A histidine on an exposed loop marks this site: in the starting model, several aromatic residues from the nanobody's CDR3 gathered around it. The target was a polymerase nucleotidyl transferase domain-containing protein from Gammaproteobacteria. Nothing here was measured; all structures and binding outcomes are predictions.

Target: MKISDNGLPVVGATARTLGIRSDIDILVISGKVKPNTGGMSVSPPPPYNLPTHRRPAAFGGTGKDPIWKINVVCLSAFQLQYRPDPLQPNKHGFIEPITEMPFEQYQQAIAATLHEWALTGHQK

Starting nanobody: QVQLQESGGGLVQAGGSLRLSCTTSGLTSRIFLLSWFRQAPGEEREFVGAINVGNGITDYADSVKGRFTISRDNAKNTFYLQMNSLKTEDTAVYYCAALAYGPDDYFDPKRYWGQGTQVTVSS

Predicted complex (target, then binder):
């Protein structure tokens, strides 16, 4: 994710920002989202589990953005949960809604995690 | 990179049953969600149901719950919509759809659609 001028992730609805894309990252039905239908993609540690374009050169990648981490224990306070990807549980998972909710509520819940993210300590 | 093809549509009398098939091809190992939608003339596309590929959990629209069932045959890269107790309001073009990861990017999923199959329920 991009870093802002104040040292926080950039909030947005793109692949490089803290946010979620309607009907790309998660299935949206009548303006609502549910568990088990997608979510915001994340990887479990180590940082090398991220796709090559999402890692800076310091982690063997081609990306320009730093690596951010979050402790998933905090997610329930935001009506969110972490779900490991059953197809690739060691490399991929989802931050998803804990229950059915409006898409805008889910998007705002992701944005509300802004201050829970920390840099990994590598800049490249 | 994922292709979907529906089959099994047709004409059926109210109260009858029909099974739709959706055959997937291409990078099918990248599919994480399979779903059915339908669209009647002059109406918006409506969600029917979905199955999570990794854990098998299903979900259905209230209008079809208890009448429609989604299942998969992993060996044939095919998933099904079993439609029972059909009503005239079930008349629509039925589409299968997939959410799948890109080839090298688990973080950039794509949505793929089939061409649709017509289901007509007569009274």
């Amino acid at each position: 994710m991009k870093i802002s001028d104040n040292g926080l992730p950039v909030v947005g609805a793109t692949a490089r920002t803290l946010g979620i894309r309607s009907d790309i990252d998660i299935l949206v039905i009548s303006g609502k989202v549910k568990p088990n239908t997608g979510g915001m993609s994340v990887s479990p540690p180590p940082p090398y589990n991220l796709p090559t374009h999402r890692r800076p050169a310091a982690f063997g990648g081609t990306g320009k953005d730093p690596i951010w981490k979050i402790n998933v224990v905090c997610l329930s306070a935001f009506q969110l949960q972490y779900r490991p990807d059953p197809l690739q549980p060691n490399k991929h998972g989802f931050i998803e809604p804990i229950t059915e909710m409006p898409f805008e509520q889910y998007q705002q819940a992701i944005a509300a995690t802004l201050h829970e993210w920390a840099l990994t300590g590598h800049q490249k | 990179q994922v292709q979907l093809q529906e089959s099994g549509g047709g004409l059926v009398q109210a109260g009858g049953s029909l099974r739709l098939s959706c055959t997937t091809s291409g990078l099918t190992s990248r599919i994480f969600l399979l779903s059915w939608f339908r669209q009647a003339p002059g109406e918006e596309r409506e969600f029917v149901g979905a199955i999570n590929v990794g854990n098998g959990i299903t979900d259905y629209a209230d209008s079809v719950k208890g009448r429609f069932t989604i299942s998969r045959d992993n060996a044939k890269n095919t998933f099904y919509l079993q439609m029972n107790s059909l009503k005239t309001e079930d008349t629509a073009v039925y589409y299968c759809a997939a959410l799948a990861y890109g080839p090298d990017d688990y973080f950039d999923p794509k949505r793929y659609w089939g061409q649709g199959t017509q289901v007509t329920v007569s009274s």

Numbering is sequential along each chain, not an antibody scheme. Swaps are always in the binder, and each step was compared with the template, the best design up to then.

## Step 1: F32Y/P109K

F32 in CDR1 grazed target T37, G38 and L87, while P109 in CDR3 rested on target I24. Scoring the pair suggested better binding, and it became the template.

Y32 hydrogen-bonded to the target's I24 backbone. K109 formed a salt bridge with target D25 and hydrogen bonds to S41 and the G39 backbone. These polar links probably outweighed the bonds lost to target R21, though neither swap was tested alone.

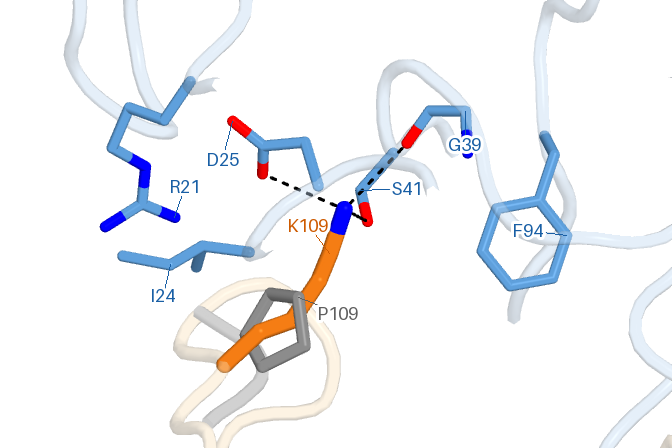
P109K near target D25, G39 and S41, with the old side chain gray, the new one orange and target residues blue. Each close-up shows one of several predicted models, with close polar atoms joined by dashes; the text counts only contacts that most of the models share.

## Step 2: Y32R/F107H

Y32 had its bond to the target's I24 backbone, and F107 in CDR3 nestled among target S41, V42, L50, P51, R54 and H92. With these swaps, the binder was predicted to bind far more loosely.

No reliable pose emerged. Histidine may be too polar for that partly greasy pocket, but the arginine could also be responsible.

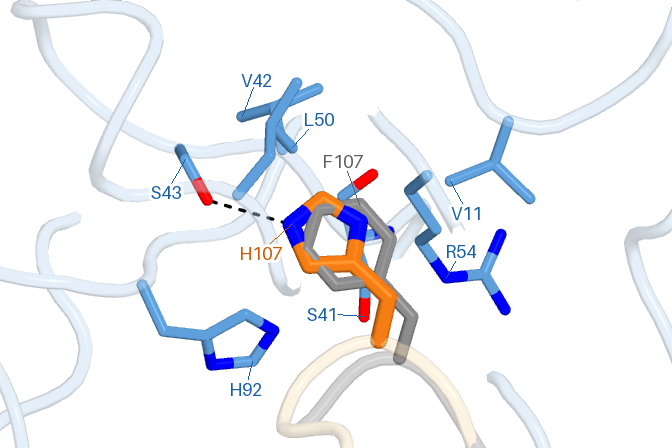
F107H among target S41, V42, L50, R54 and H92.

## Step 3: N55R/I57L

In CDR2, N55 hydrogen-bonded to target N36, which I57 only brushed. Predicted binding after these swaps was reduced.

R55 found no stable partner, L57 stayed peripheral, and binder N52 lost its bond to the N36 backbone. The long arginine may have unsettled this loop.

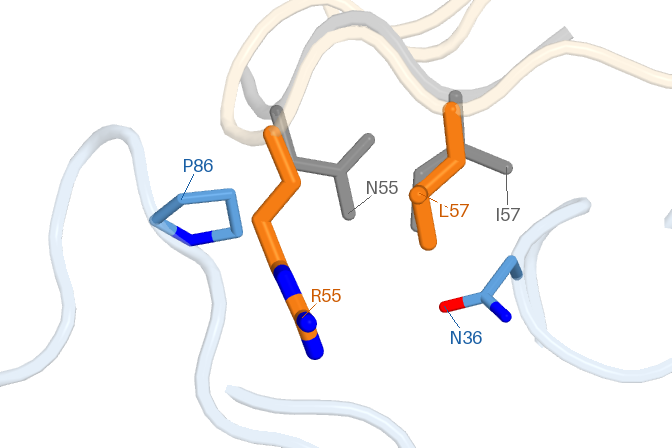
N55R/I57L near target N36 and P86.

## Step 4: L99N/R111Y

In CDR3, L99 leaned on target I24, and R111 lay against target D23, bonding to its backbone. The variant outperformed the template in predicted binding and replaced it.

N99 now bonded to the D23 backbone, while Y111 covered D23 and I24. The two positions had effectively traded jobs, and a broad ring plausibly suited that exposed loop.

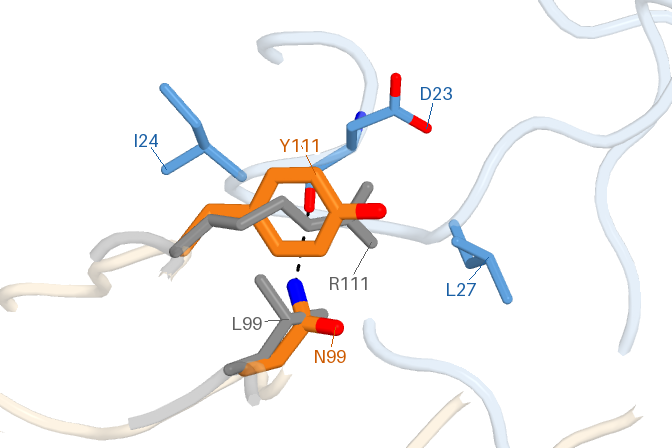
L99N/R111Y beside target D23, I24 and L27.

## Step 5: F107D

F107 still filled its pocket and now reached target T17 too. Scoring the swap suggested much poorer binding.

The model could not place the binder with confidence. This lone swap showed that position 107 mattered: aspartate probably gave up nonpolar contact and put a charge beside target V42, L50 and P51, a cost that nearby R54 could not offset.

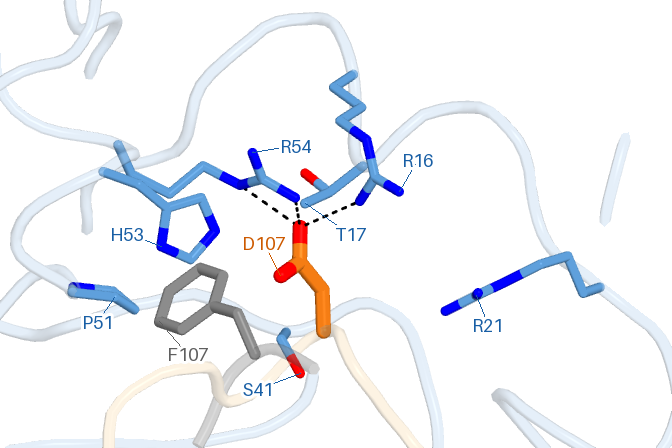
F107D near target S41, P51 and R54.

## Step 6: S35R/Y106F

S35 in CDR1 skimmed target L27. Y106 in CDR3 lay against target Q88 and H92, bonding to Q88 and, through its own backbone, to H92. Once swapped, the binder was expected to hold the target far more weakly.

R35 gained a salt bridge with target D23, while F106, lacking the hydroxyl, lost the Q88 bond. Binder Y32 and Y101 also came off target F94. The bulky arginine may have shifted the fit; either way, a new salt bridge was not enough.

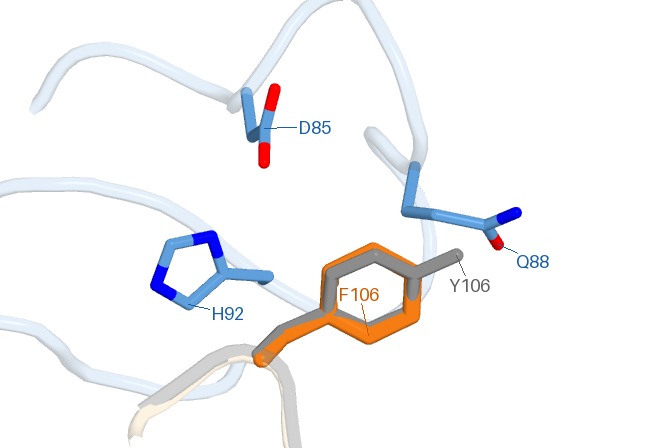
Y106F beside target D85, Q88 and H92.

## Step 7: I31V/F107I

I31 in CDR1 had only glancing contact with target L87, and F107 occupied its pocket. Computed binding after these swaps was weaker.

V31 remained marginal. I107 kept target S41, P51 and R54 but missed T17, V42, L50 and H92. Being hydrophobic was apparently insufficient without the ring's reach.

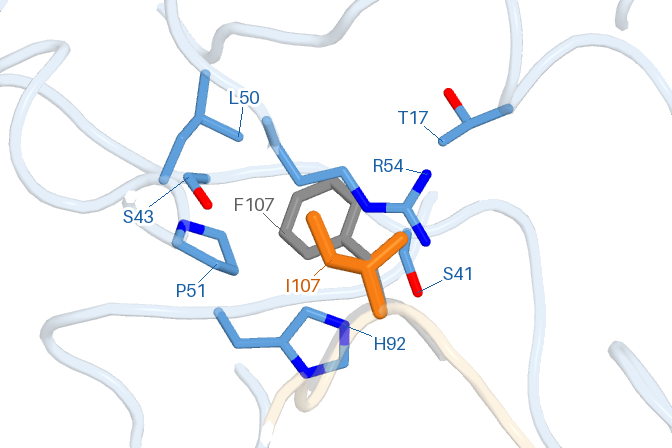
F107I among target S41, L50, P51, R54 and H92.

## Step 8: N52K/Y111W

N52 in CDR2 bonded to the target's N36 backbone, and Y111 covered target D23 and I24. The variant fell far below the template in predicted binding.

There was no dependable pose to inspect. Lysine may have overshot a close backbone contact, or tryptophan may have been too large.

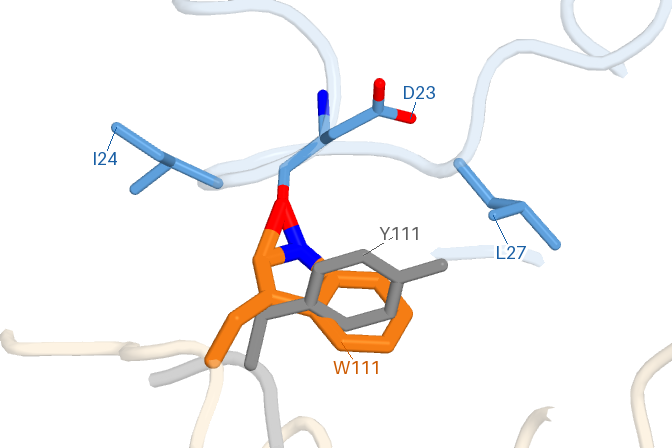
Y111W beside target D23, I24 and L27.

## Step 9: Y101S/Y106T

Y101 in CDR3 bonded to target D85 and pressed against H92 and F94, while Y106 engaged target Q88 and H92. Scoring this pair suggested poorer binding.

S101 made only faint contact, and T106 kept just its packing on H92. Both still had hydroxyls, but probably lacked the length to deliver them and the rings to cover the histidine.

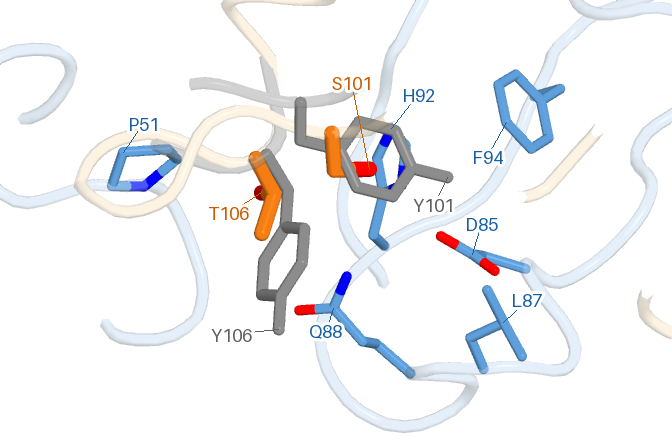
Y101S/Y106T around target D85, Q88, H92 and F94.

## Step 10: S29I

S29 in CDR1 scarcely reached target L87. With isoleucine there, the binder was predicted to bind more tightly, giving a new template.

I29 had no consistent target contact. Elsewhere, binder Y106 gained target P51, while Y101 lost F94 and F107 lost T17. The contacts did not explain the gain; an effect on loop shape was possible.

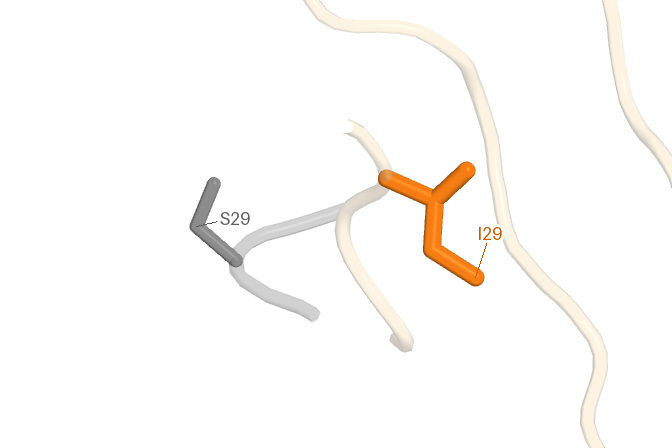
S29I, with the old binder overlaid on the new pose and no target residue close enough to draw.

## Step 11: G54A/D105S

G54 in CDR2 sat at the edge of target P86 and L87. D105 in CDR3 touched target P51, hydrogen-bonded to H53 and formed a salt bridge with R54. Predicted binding after these swaps was sharply reduced.

No convincing pose formed. Serine removed the charge facing R54, and alanine may have strained a turn that needed glycine.

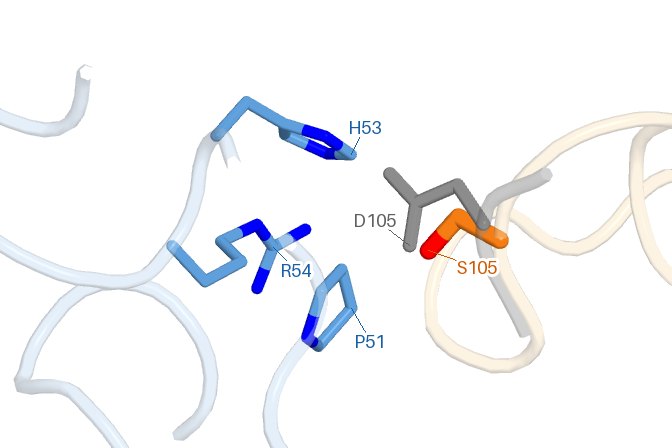
D105S beside target P51, H53 and R54.

## Step 12: N52I/G54Y

N52 held the target's N36 backbone, and G54 lay just off target P86 and L87. This variant badly underperformed the template in modelled binding.

Its placement was again uncertain. An isoleucine side chain cannot hydrogen-bond, and tyrosine may have crowded the turn.

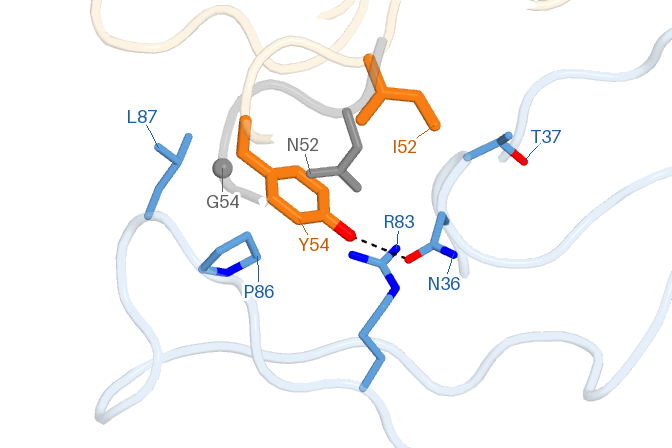
N52I/G54Y near target N36, P86 and L87.

## Step 13: N55D/P103R

N55 bonded to target N36 and touched P86, while P103 in CDR3 had no lasting target contact. Scoring the pair suggested better binding, and it was carried forward.

D55 kept P86 but lost the N36 bond, R103 found no regular partner, and binder Y106 gained packing on target Q88. These shifts offered no clear explanation, and neither swap could be credited alone.

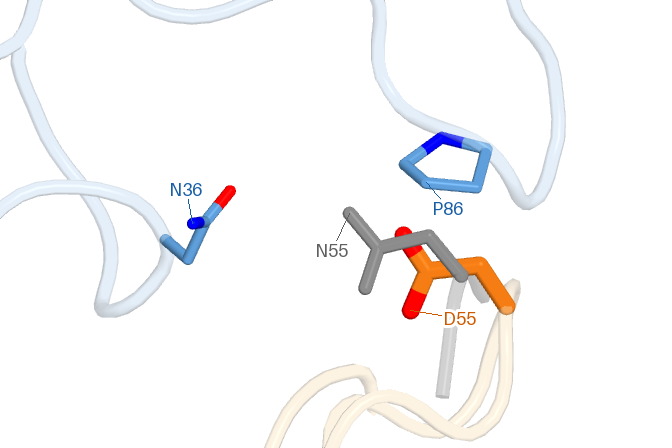
N55D beside target N36 and P86.

## Step 14: R30L

R30 in CDR1 rested on target L87. With leucine there, the binder was expected to bind about as before, so the template stayed.

L30 merely brushed target Q88. Binder N52 gained a bond to target N36, while Y106 lost its Q88 packing. The arginine's charge seemed dispensable at this rim position.

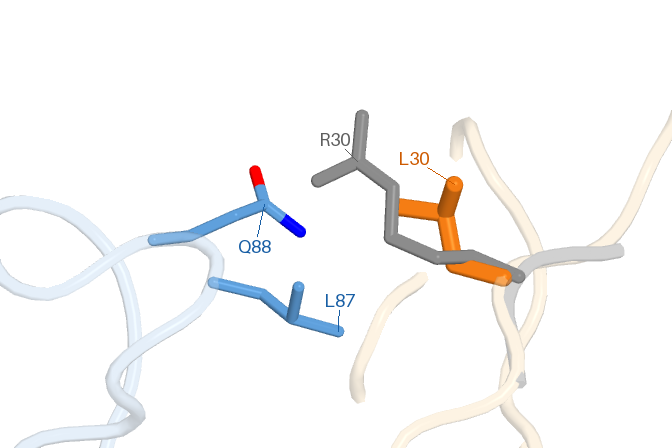
R30L near target L87 and Q88.

## Step 15: I31N/N52S

I31 just reached target L87, and N52 lay against target N36, bonding to its backbone. Computed binding after these swaps was greatly reduced.

No trustworthy pose resulted. Serine may have been too short for that bond. Every variant replacing N52 fared very poorly, although each carried another swap too.

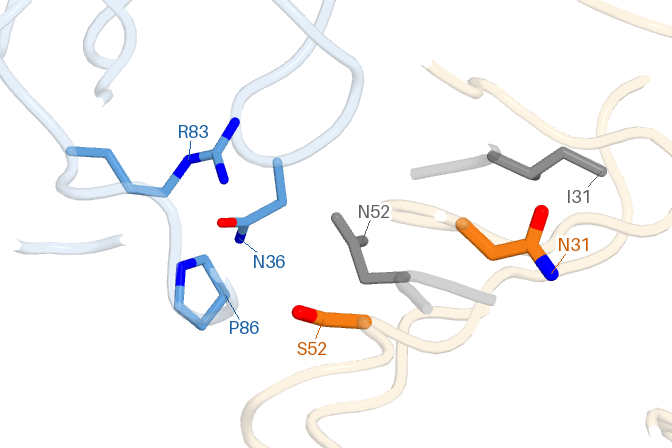
I31N/N52S near target N36, R83 and P86.

## The final design

The best design came from step 13 and carried S29I/F32Y/N55D/L99N/P103R/P109K/R111Y. It had a confidently modelled interface and far better predicted binding than the start.

Final nanobody: QVQLQESGGGLVQAGGSLRLSCTTSGLTIRIYLLSWFRQAPGEEREFVGAINVGDGITDYADSVKGRFTISRDNAKNTFYLQMNSLKTEDTAVYYCAANAYGRDDYFDKKYYWGQGTQVTVSS

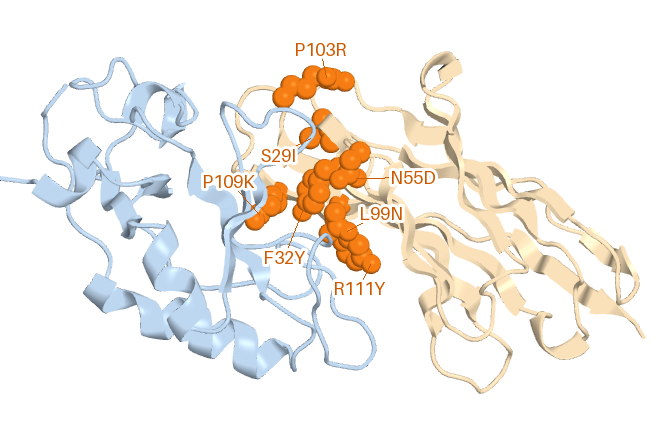
The final complex, with the target pale blue, the binder pale orange and side chains changed from the start as orange spheres.

## What this target wants

The predictions favored an interface led by CDR3. The clearest preference was phenylalanine at binder position 107, filling the pocket between target V42, L50, P51 and H92. Tyrosines at binder 101 and 106 flanked H92 and supplied hydrogen bonds nearby.

Around that core, they favored matched charges: binder D105 facing target R54, and binder K109 facing target D25. The target's D23/I24 loop suited a short hydrogen-bonding residue at 99 and a tyrosine at 111. In CDR2, they favored keeping N52 against the target's N36 backbone and glycine at 54. Most of this evidence came from paired swaps, so individual assignments remain tentative.

The predictions argued against charged or smaller residues at 107, shrinking the tyrosines around H92, and adding bulk at 35, 52 or 54.